Biochemist: The target is tRNA-(MS[2]IO[6]A)-hydroxylase, with this sequence: MLGLKLKTDPRWVTIVESNIQEILTDHAWCEQKAATNVITMITYNSEHEELVTELLKIAKEEIDHFQMVHDIIKERGLTLGRERKDHYVNELFKFLKKDGSRNDAFVDRLLFSAMIEARSCERFKVLSQNIQDKKLADFYRELMISEAGHYTTFLGFARKYSEKVDVDKRWAEWLAFEGELISNYGTKETIHG

The starting minibinder is: GRRRDDDDDDDDALRRLKRQAEFLLAAFKDDDDSSDEDLPAVQKYLSRKFKANGFSVEFLELL

Predicted complex (target, then binder):
Amino acid sequence: MLGLKLKTDPRWVTIVESNIQEILTDHAWCEQKAATNVITMITYNSEHEELVTELLKIAKEEIDHFQMVHDIIKERGLTLGRERKDHYVNELFKFLKKDGSRNDAFVDRLLFSAMIEARSCERFKVLSQNIQDKKLADFYRELMISEAGHYTTFLGFARKYSEKVDVDKRWAEWLAFEGELISNYGTKETIHG
Amino acid sequence: GRRRDDDDDDDDALRRLKRQAEFLLAAFKDDDDSSDEDLPAVQKYLSRKFKANGFSVEFLELL
């Protein structure tokens, strides 16, 4: 799916179902972090009017998803728990290029964002196919599609705004790095665990 | 008065949505692990995006 090197083992969903409050809590905070990421990109790249327009739409969608997950938490008689570190995203962050021009960093930040969306899409696919609660499975199917849409937006802007970065080559490097990284995951009750 | 740039922006937005629609439908058609429920959900998502941006959904019916 979306060029990812490794699939999530469906047995991960057994961990999710045994820890439903924890996964819903982590999911809600992942939506908040996604919204913050696009707002940060707008803050530092506001000269690109099309980017601002489209990323504001994404930010609204991420906040709507946060509210939807919070509503599911409340409907189940649960409460929103504490935010947890996303170790997967932190490792992706280390792969960002530290040198080069401002444009290089901007393009790489868009690829970083596309990478997160691609994996989130694949994780939501696995949830949509394996969660026993049909209503929750249908919810994750909707989010899977939304994440794929965001993926196309980030990757499209990386291609549009790149001045020097060979986006296809750099994207292949992201996919290879993520394939090696994700091989140690699939054992925790977090969206990217 | 309204500038012609606003009309060009709508054309660009529609063009982006059409490309996204084509990509998403192809991606979920080509996915070996897809569910029978995925393509209808993609259509529903795309219909909402077109409507939210003020566009007709007729293009989606042709895909």

All structures and binding effects here are computational predictions, with no experimental measurements behind them.

What does F23M do in the binder?

Structural biologist: It is predicted to be tolerated, with no clear gain. Phe23, in the binder's first helix, rests against the target's Leu2, Tyr151 and Thr152, and methionine keeps only Thr152. Among other shifts, binder Leu24 also reaches Thr152, which may compensate. The starting design remains our template, the best design so far, on which the next mutant is built.

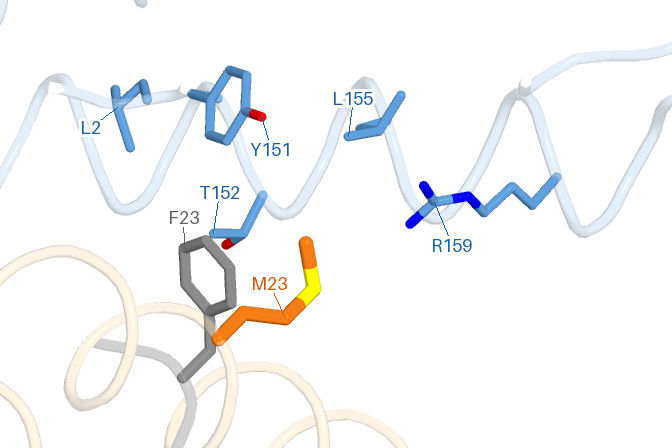
F23M with target Leu2, Tyr151, Thr152, Leu155 and Arg159, showing the old side chain in gray, the new one in orange and target residues in blue. These views use one predicted model apiece and draw its polar contacts as dashes; only those that persist from model to model count as bonds in the text.

Biochemist: What about V42L?

Structural biologist: The predicted effect is neutral, so the template stays. Val42, in the binder's second helix, lies against target Ile145, and leucine does the same. There seems to be room for a larger hydrophobic side chain, but it finds no new partner.

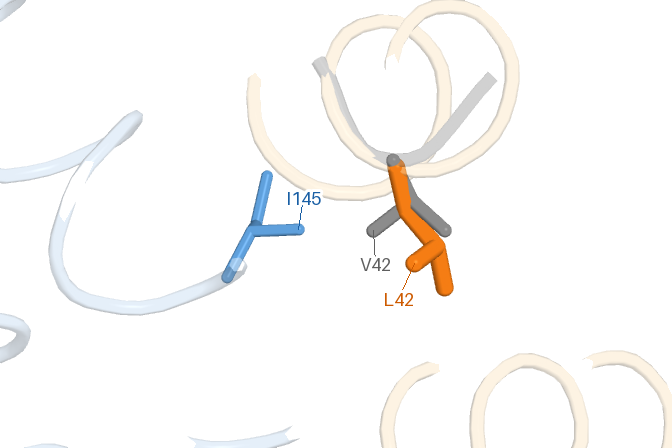
V42L beside target Ile145.

Biochemist: How does D33S/D38Q fare?

Structural biologist: It is expected to reduce affinity greatly. Asp33, in the binder's loop, forms salt bridges with target Lys7 and Lys125 and a backbone hydrogen bond to Gln129, while serine makes no lasting contact. Binder Asp38 pairs with target Arg141, while glutamine leans on Met144 instead. Removing negative charges that face a basic surface probably explains the loss, though I can't divide it between the substitutions.

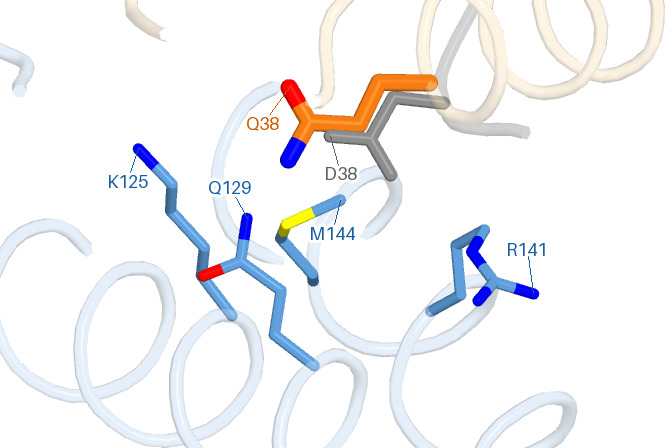
D38Q with target Lys125, Gln129, Arg141 and Met144.

Biochemist: And F28A?

Structural biologist: The predicted effect is strongly negative. Phe28, in the binder's first helix, nestles among target Met1, Met144, Ile145 and Ala148. With alanine, the binder has no reliable placement on the target. A methyl group presumably cannot cover the hydrophobic patch that the ring occupies.

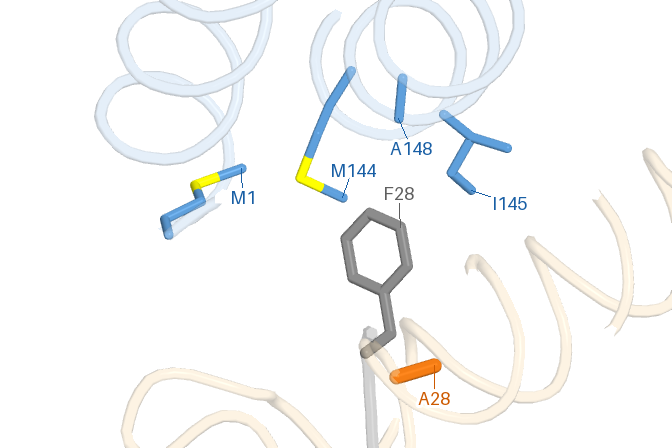
F28A with target Met1, Met144, Ile145 and Ala148.

Biochemist: What happens with S34K?

Structural biologist: It is expected to enhance affinity, and this mutant becomes the template. The contacts don't explain why. Serine and lysine at this loop position both only graze target Gln129, and binder Asp33 even loses its salt bridge to target Lys125.

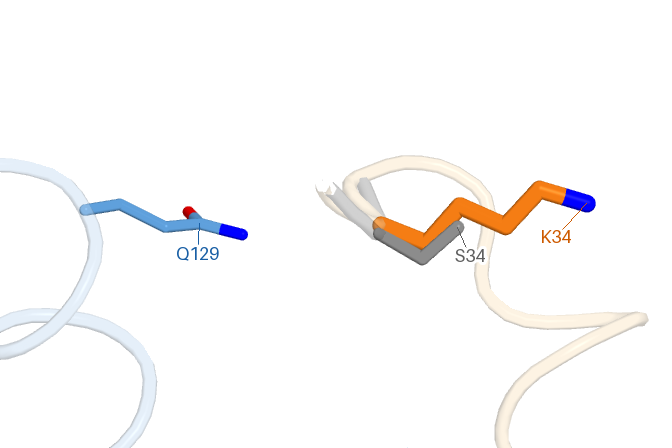
S34K near target Gln129.

Biochemist: What does A27I do on that template?

Structural biologist: Predicted affinity is essentially unchanged, so it isn't kept. Ala27, in the binder's first helix, hardly reaches target Leu2, whereas isoleucine sits against it. Binder Gln20 also gains a hydrogen bond to target Thr153. However, binder Phe23 loses target Leu2 and Tyr151, so the gains and losses may cancel.

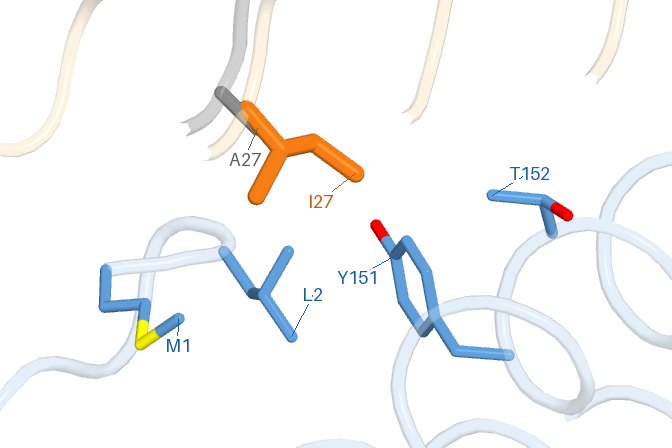
A27I with target Met1, Leu2, Tyr151 and Thr152.

Biochemist: How about D31K/E37V?

Structural biologist: That is predicted to be severely damaging, leaving no dependable model of the complex. In the template, loop residue Asp31 pairs with target Lys125, and Glu37 in the second helix pairs with target Lys134 and Arg141. Lysine would put like charges together, and valine cannot form salt bridges. Either substitution, or both, could be responsible.

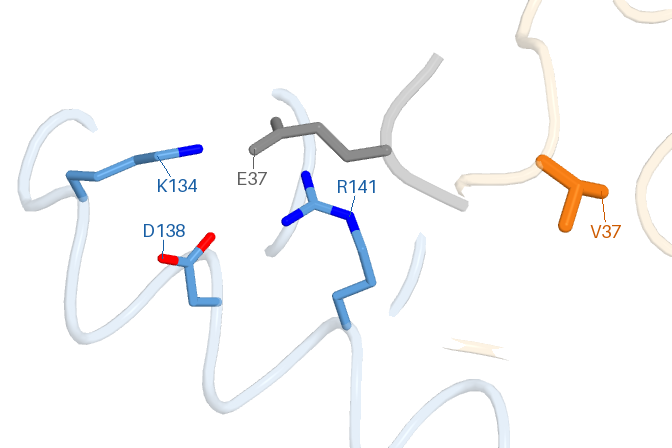
E37V, with the mutant overlaid on the template's pose, near target Lys134, Asp138 and Arg141.

Biochemist: What is the prediction for F28E/Y45S?

Structural biologist: It is expected to reduce affinity sharply, and the binder's position becomes uncertain. Glutamate would bring a charge to the hydrophobic patch under binder Phe28. Serine removes the ring of binder Tyr45, which lies on target Ile145 and Ser146. Given F28A, losing Phe28 could be enough, so this says little about Tyr45 itself.

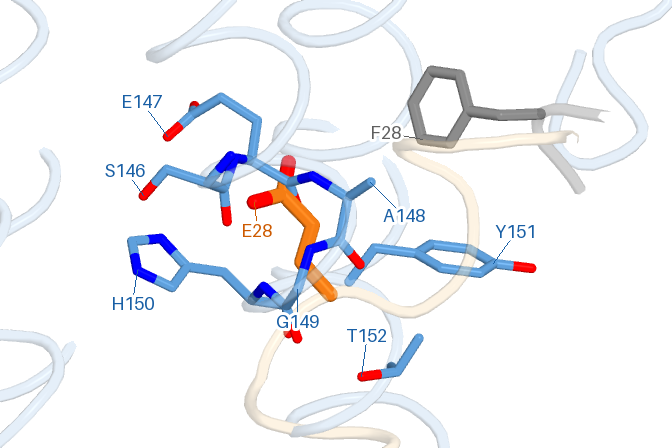
F28E, with the mutant overlaid on the template's pose, beside target residues Ser146 through Thr152.

Biochemist: And A27I/A41V?

Structural biologist: The predicted effect is large and negative. Ala41, in the binder's second helix, touches target Arg141, and valine adds Glu142 and Ile145. Yet binder Asp33 loses its links to target Lys7 and Gln129, and binder Ile27 only brushes target Leu2. Since A27I alone is tolerated, suspicion falls on valine, whose branched side chain may keep the binder from settling closely.

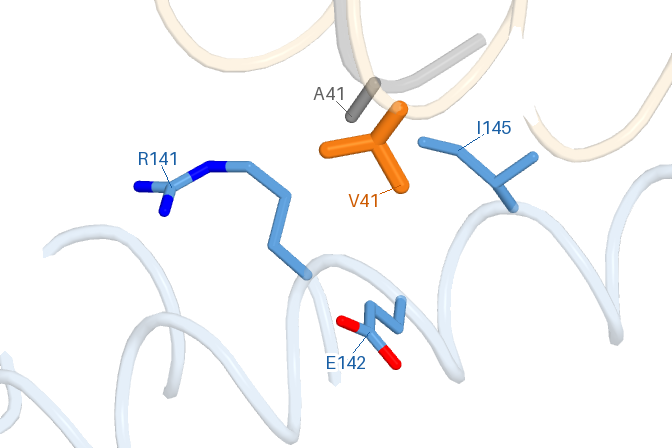
A41V with target Arg141, Glu142 and Ile145.

Biochemist: What does A41V/V42A give?

Structural biologist: It is predicted to be highly damaging. Binder Val41 again meets target Arg141, Glu142 and Ile145, while binder Ala42 keeps the Ile145 contact that valine had. The contacts show no obvious cause. Crowding at position 41 is plausible, but the smaller side chain at 42 could also contribute.

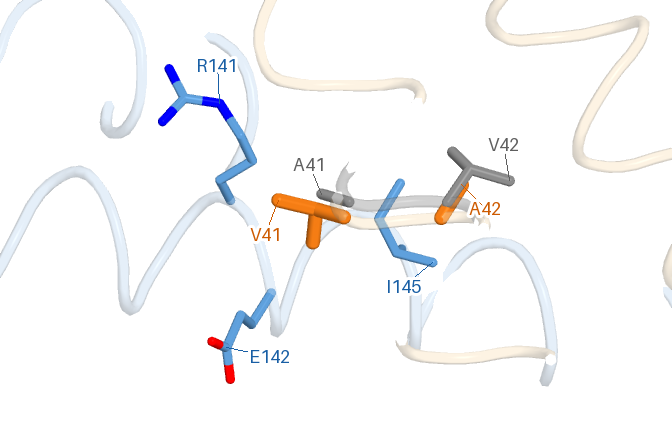
A41V/V42A with target Arg141, Glu142 and Ile145.

Biochemist: How does F23Y/F28L compare with the template?

Structural biologist: It is expected to reduce affinity substantially, and no convincing bound arrangement emerges. Tyrosine adds a hydroxyl where binder Phe23 meets target Leu2, Tyr151 and Thr152. Leucine keeps position 28 hydrophobic but lacks the broad, flat ring. This mutant alone can't separate their effects.

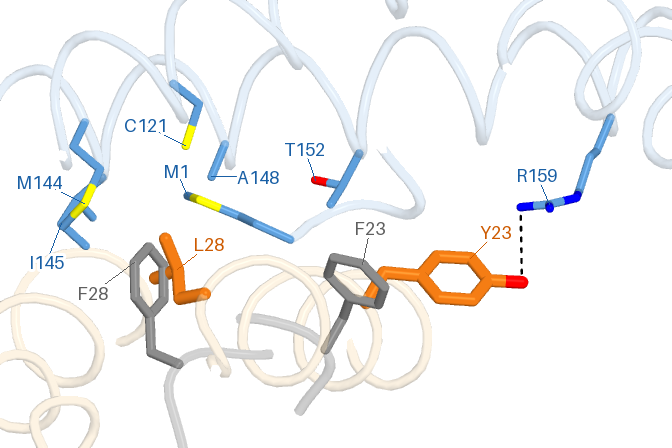
F23Y/F28L with target Met1, Cys121, Met144, Ile145, Ala148, Thr152 and Arg159.

Biochemist: What about F23M/A27I?

Structural biologist: It is predicted to be advantageous, and both substitutions join S34K in the template. Binder Met23 keeps target Thr152 but gives up Leu2 and Tyr151, while binder Ile27 takes over Leu2. Binder Gln20 gains a hydrogen bond to target Thr153. Each substitution is neutral alone, although the single F23M mutant lacks Lys34. The positions are a helical turn apart, so flexible methionine may suit a bulky isoleucine neighbor better than phenylalanine does.

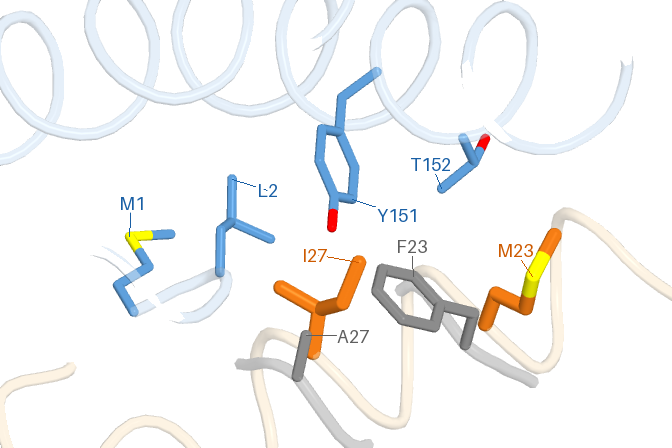
F23M/A27I with target Met1, Leu2, Tyr151 and Thr152.

Biochemist: What happens with D33T/A41V?

Structural biologist: The predicted effect is negative, so the template stands. Binder Asp33 has a salt bridge to target Lys7 and a backbone hydrogen bond to Gln129, whereas threonine merely skims Gln129. Binder Val41 again extends beyond target Arg141 to Glu142 and Ile145. Both the lost charge and the added bulk could matter.

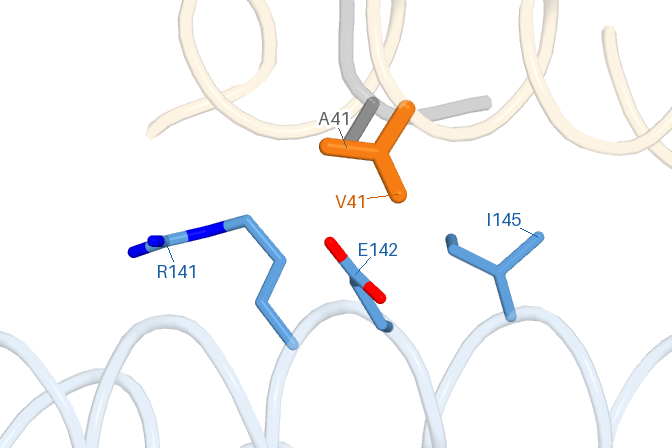
A41V beside target Arg141, Glu142 and Ile145.

Biochemist: And F28L by itself?

Structural biologist: It is expected to reduce affinity greatly. Phenylalanine spans target Met1, Met144, Ile145 and Ala148, but leucine holds no consistent contact with the target. Hydrophobicity alone therefore seems insufficient, and the patch probably needs the ring's size and shape.

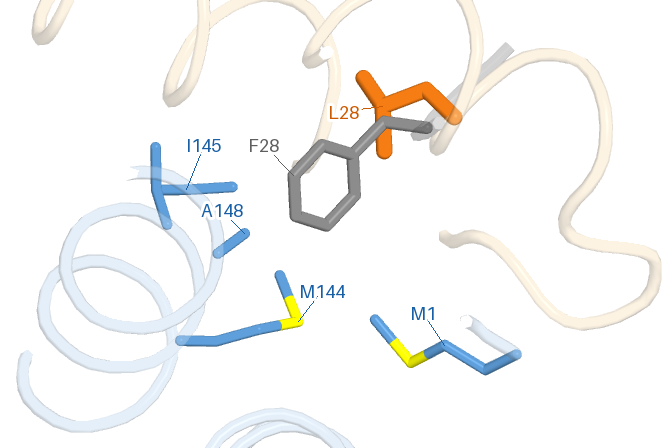
F28L with target Met1, Met144, Ile145 and Ala148.

Biochemist: What does A41L do?

Structural biologist: It is predicted to be very damaging. Leucine keeps alanine's contact with target Arg141 and adds Ile145. Meanwhile, binder Asp33 loses target Lys7 and Gln129, and binder Glu37 loses its salt bridge to target Lys134. This isolates position 41 and, in line with the valine mutants, suggests that extra bulk disturbs a close fit.

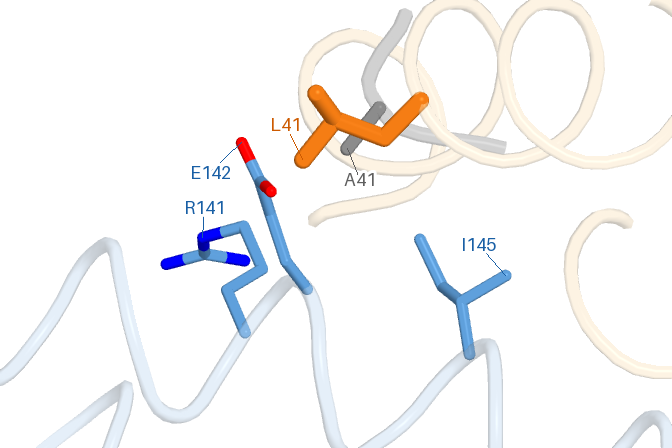
A41L with target Arg141, Glu142 and Ile145.

Biochemist: Which design comes out best overall?

Structural biologist: The F23M/A27I/S34K mutant. It is expected to bind better than the starting design, and its interface is modelled with confidence. Its sequence is: GRRRDDDDDDDDALRRLKRQAEMLLAIFKDDDDKSDEDLPAVQKYLSRKFKANGFSVEFLELL

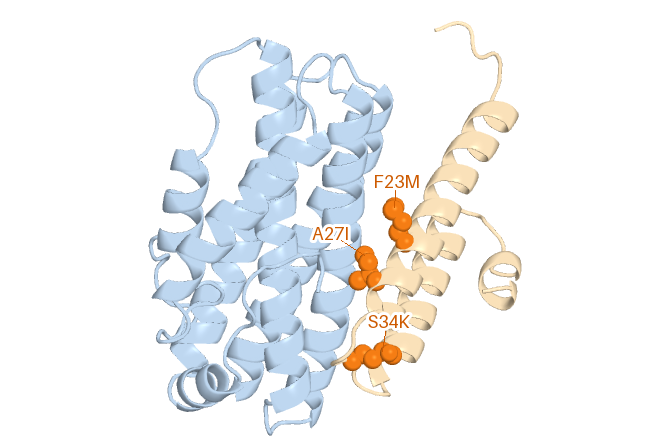
The whole final complex, with the target in pale blue, the binder in pale orange and the F23M/A27I/S34K side chains as orange spheres.

Biochemist: So what does this target want from a binder?

Structural biologist: The predictions favor a hydrophobic center bordered by acidic side chains. The clearest preferences in the binder are phenylalanine at 28, covering target Met1, Met144, Ile145 and Ala148, and a small alanine at 41, against target Arg141. Binder position 42 accepts valine or leucine against target Ile145. Methionine at 23 and isoleucine at 27 are favored together, meeting target Thr152 and Leu2. Lysine is favored at 34, for reasons the contacts leave open.

Around that center, the predictions favor keeping binder Asp31, Asp33, Glu37 and Asp38 opposite target Lys7, Lys125, Lys134 and Arg141, though that evidence comes from paired substitutions. Binder Arg16, Gln20, Leu24, Tyr45 and Asn53 also contact the target, but their individual importance is untested.

Avoid shrinking or charging position 28, enlarging position 41, and stripping away the acidic side chains. In these models, a larger side chain that touches more of the target can still be a poor trade when salt bridges elsewhere are lost.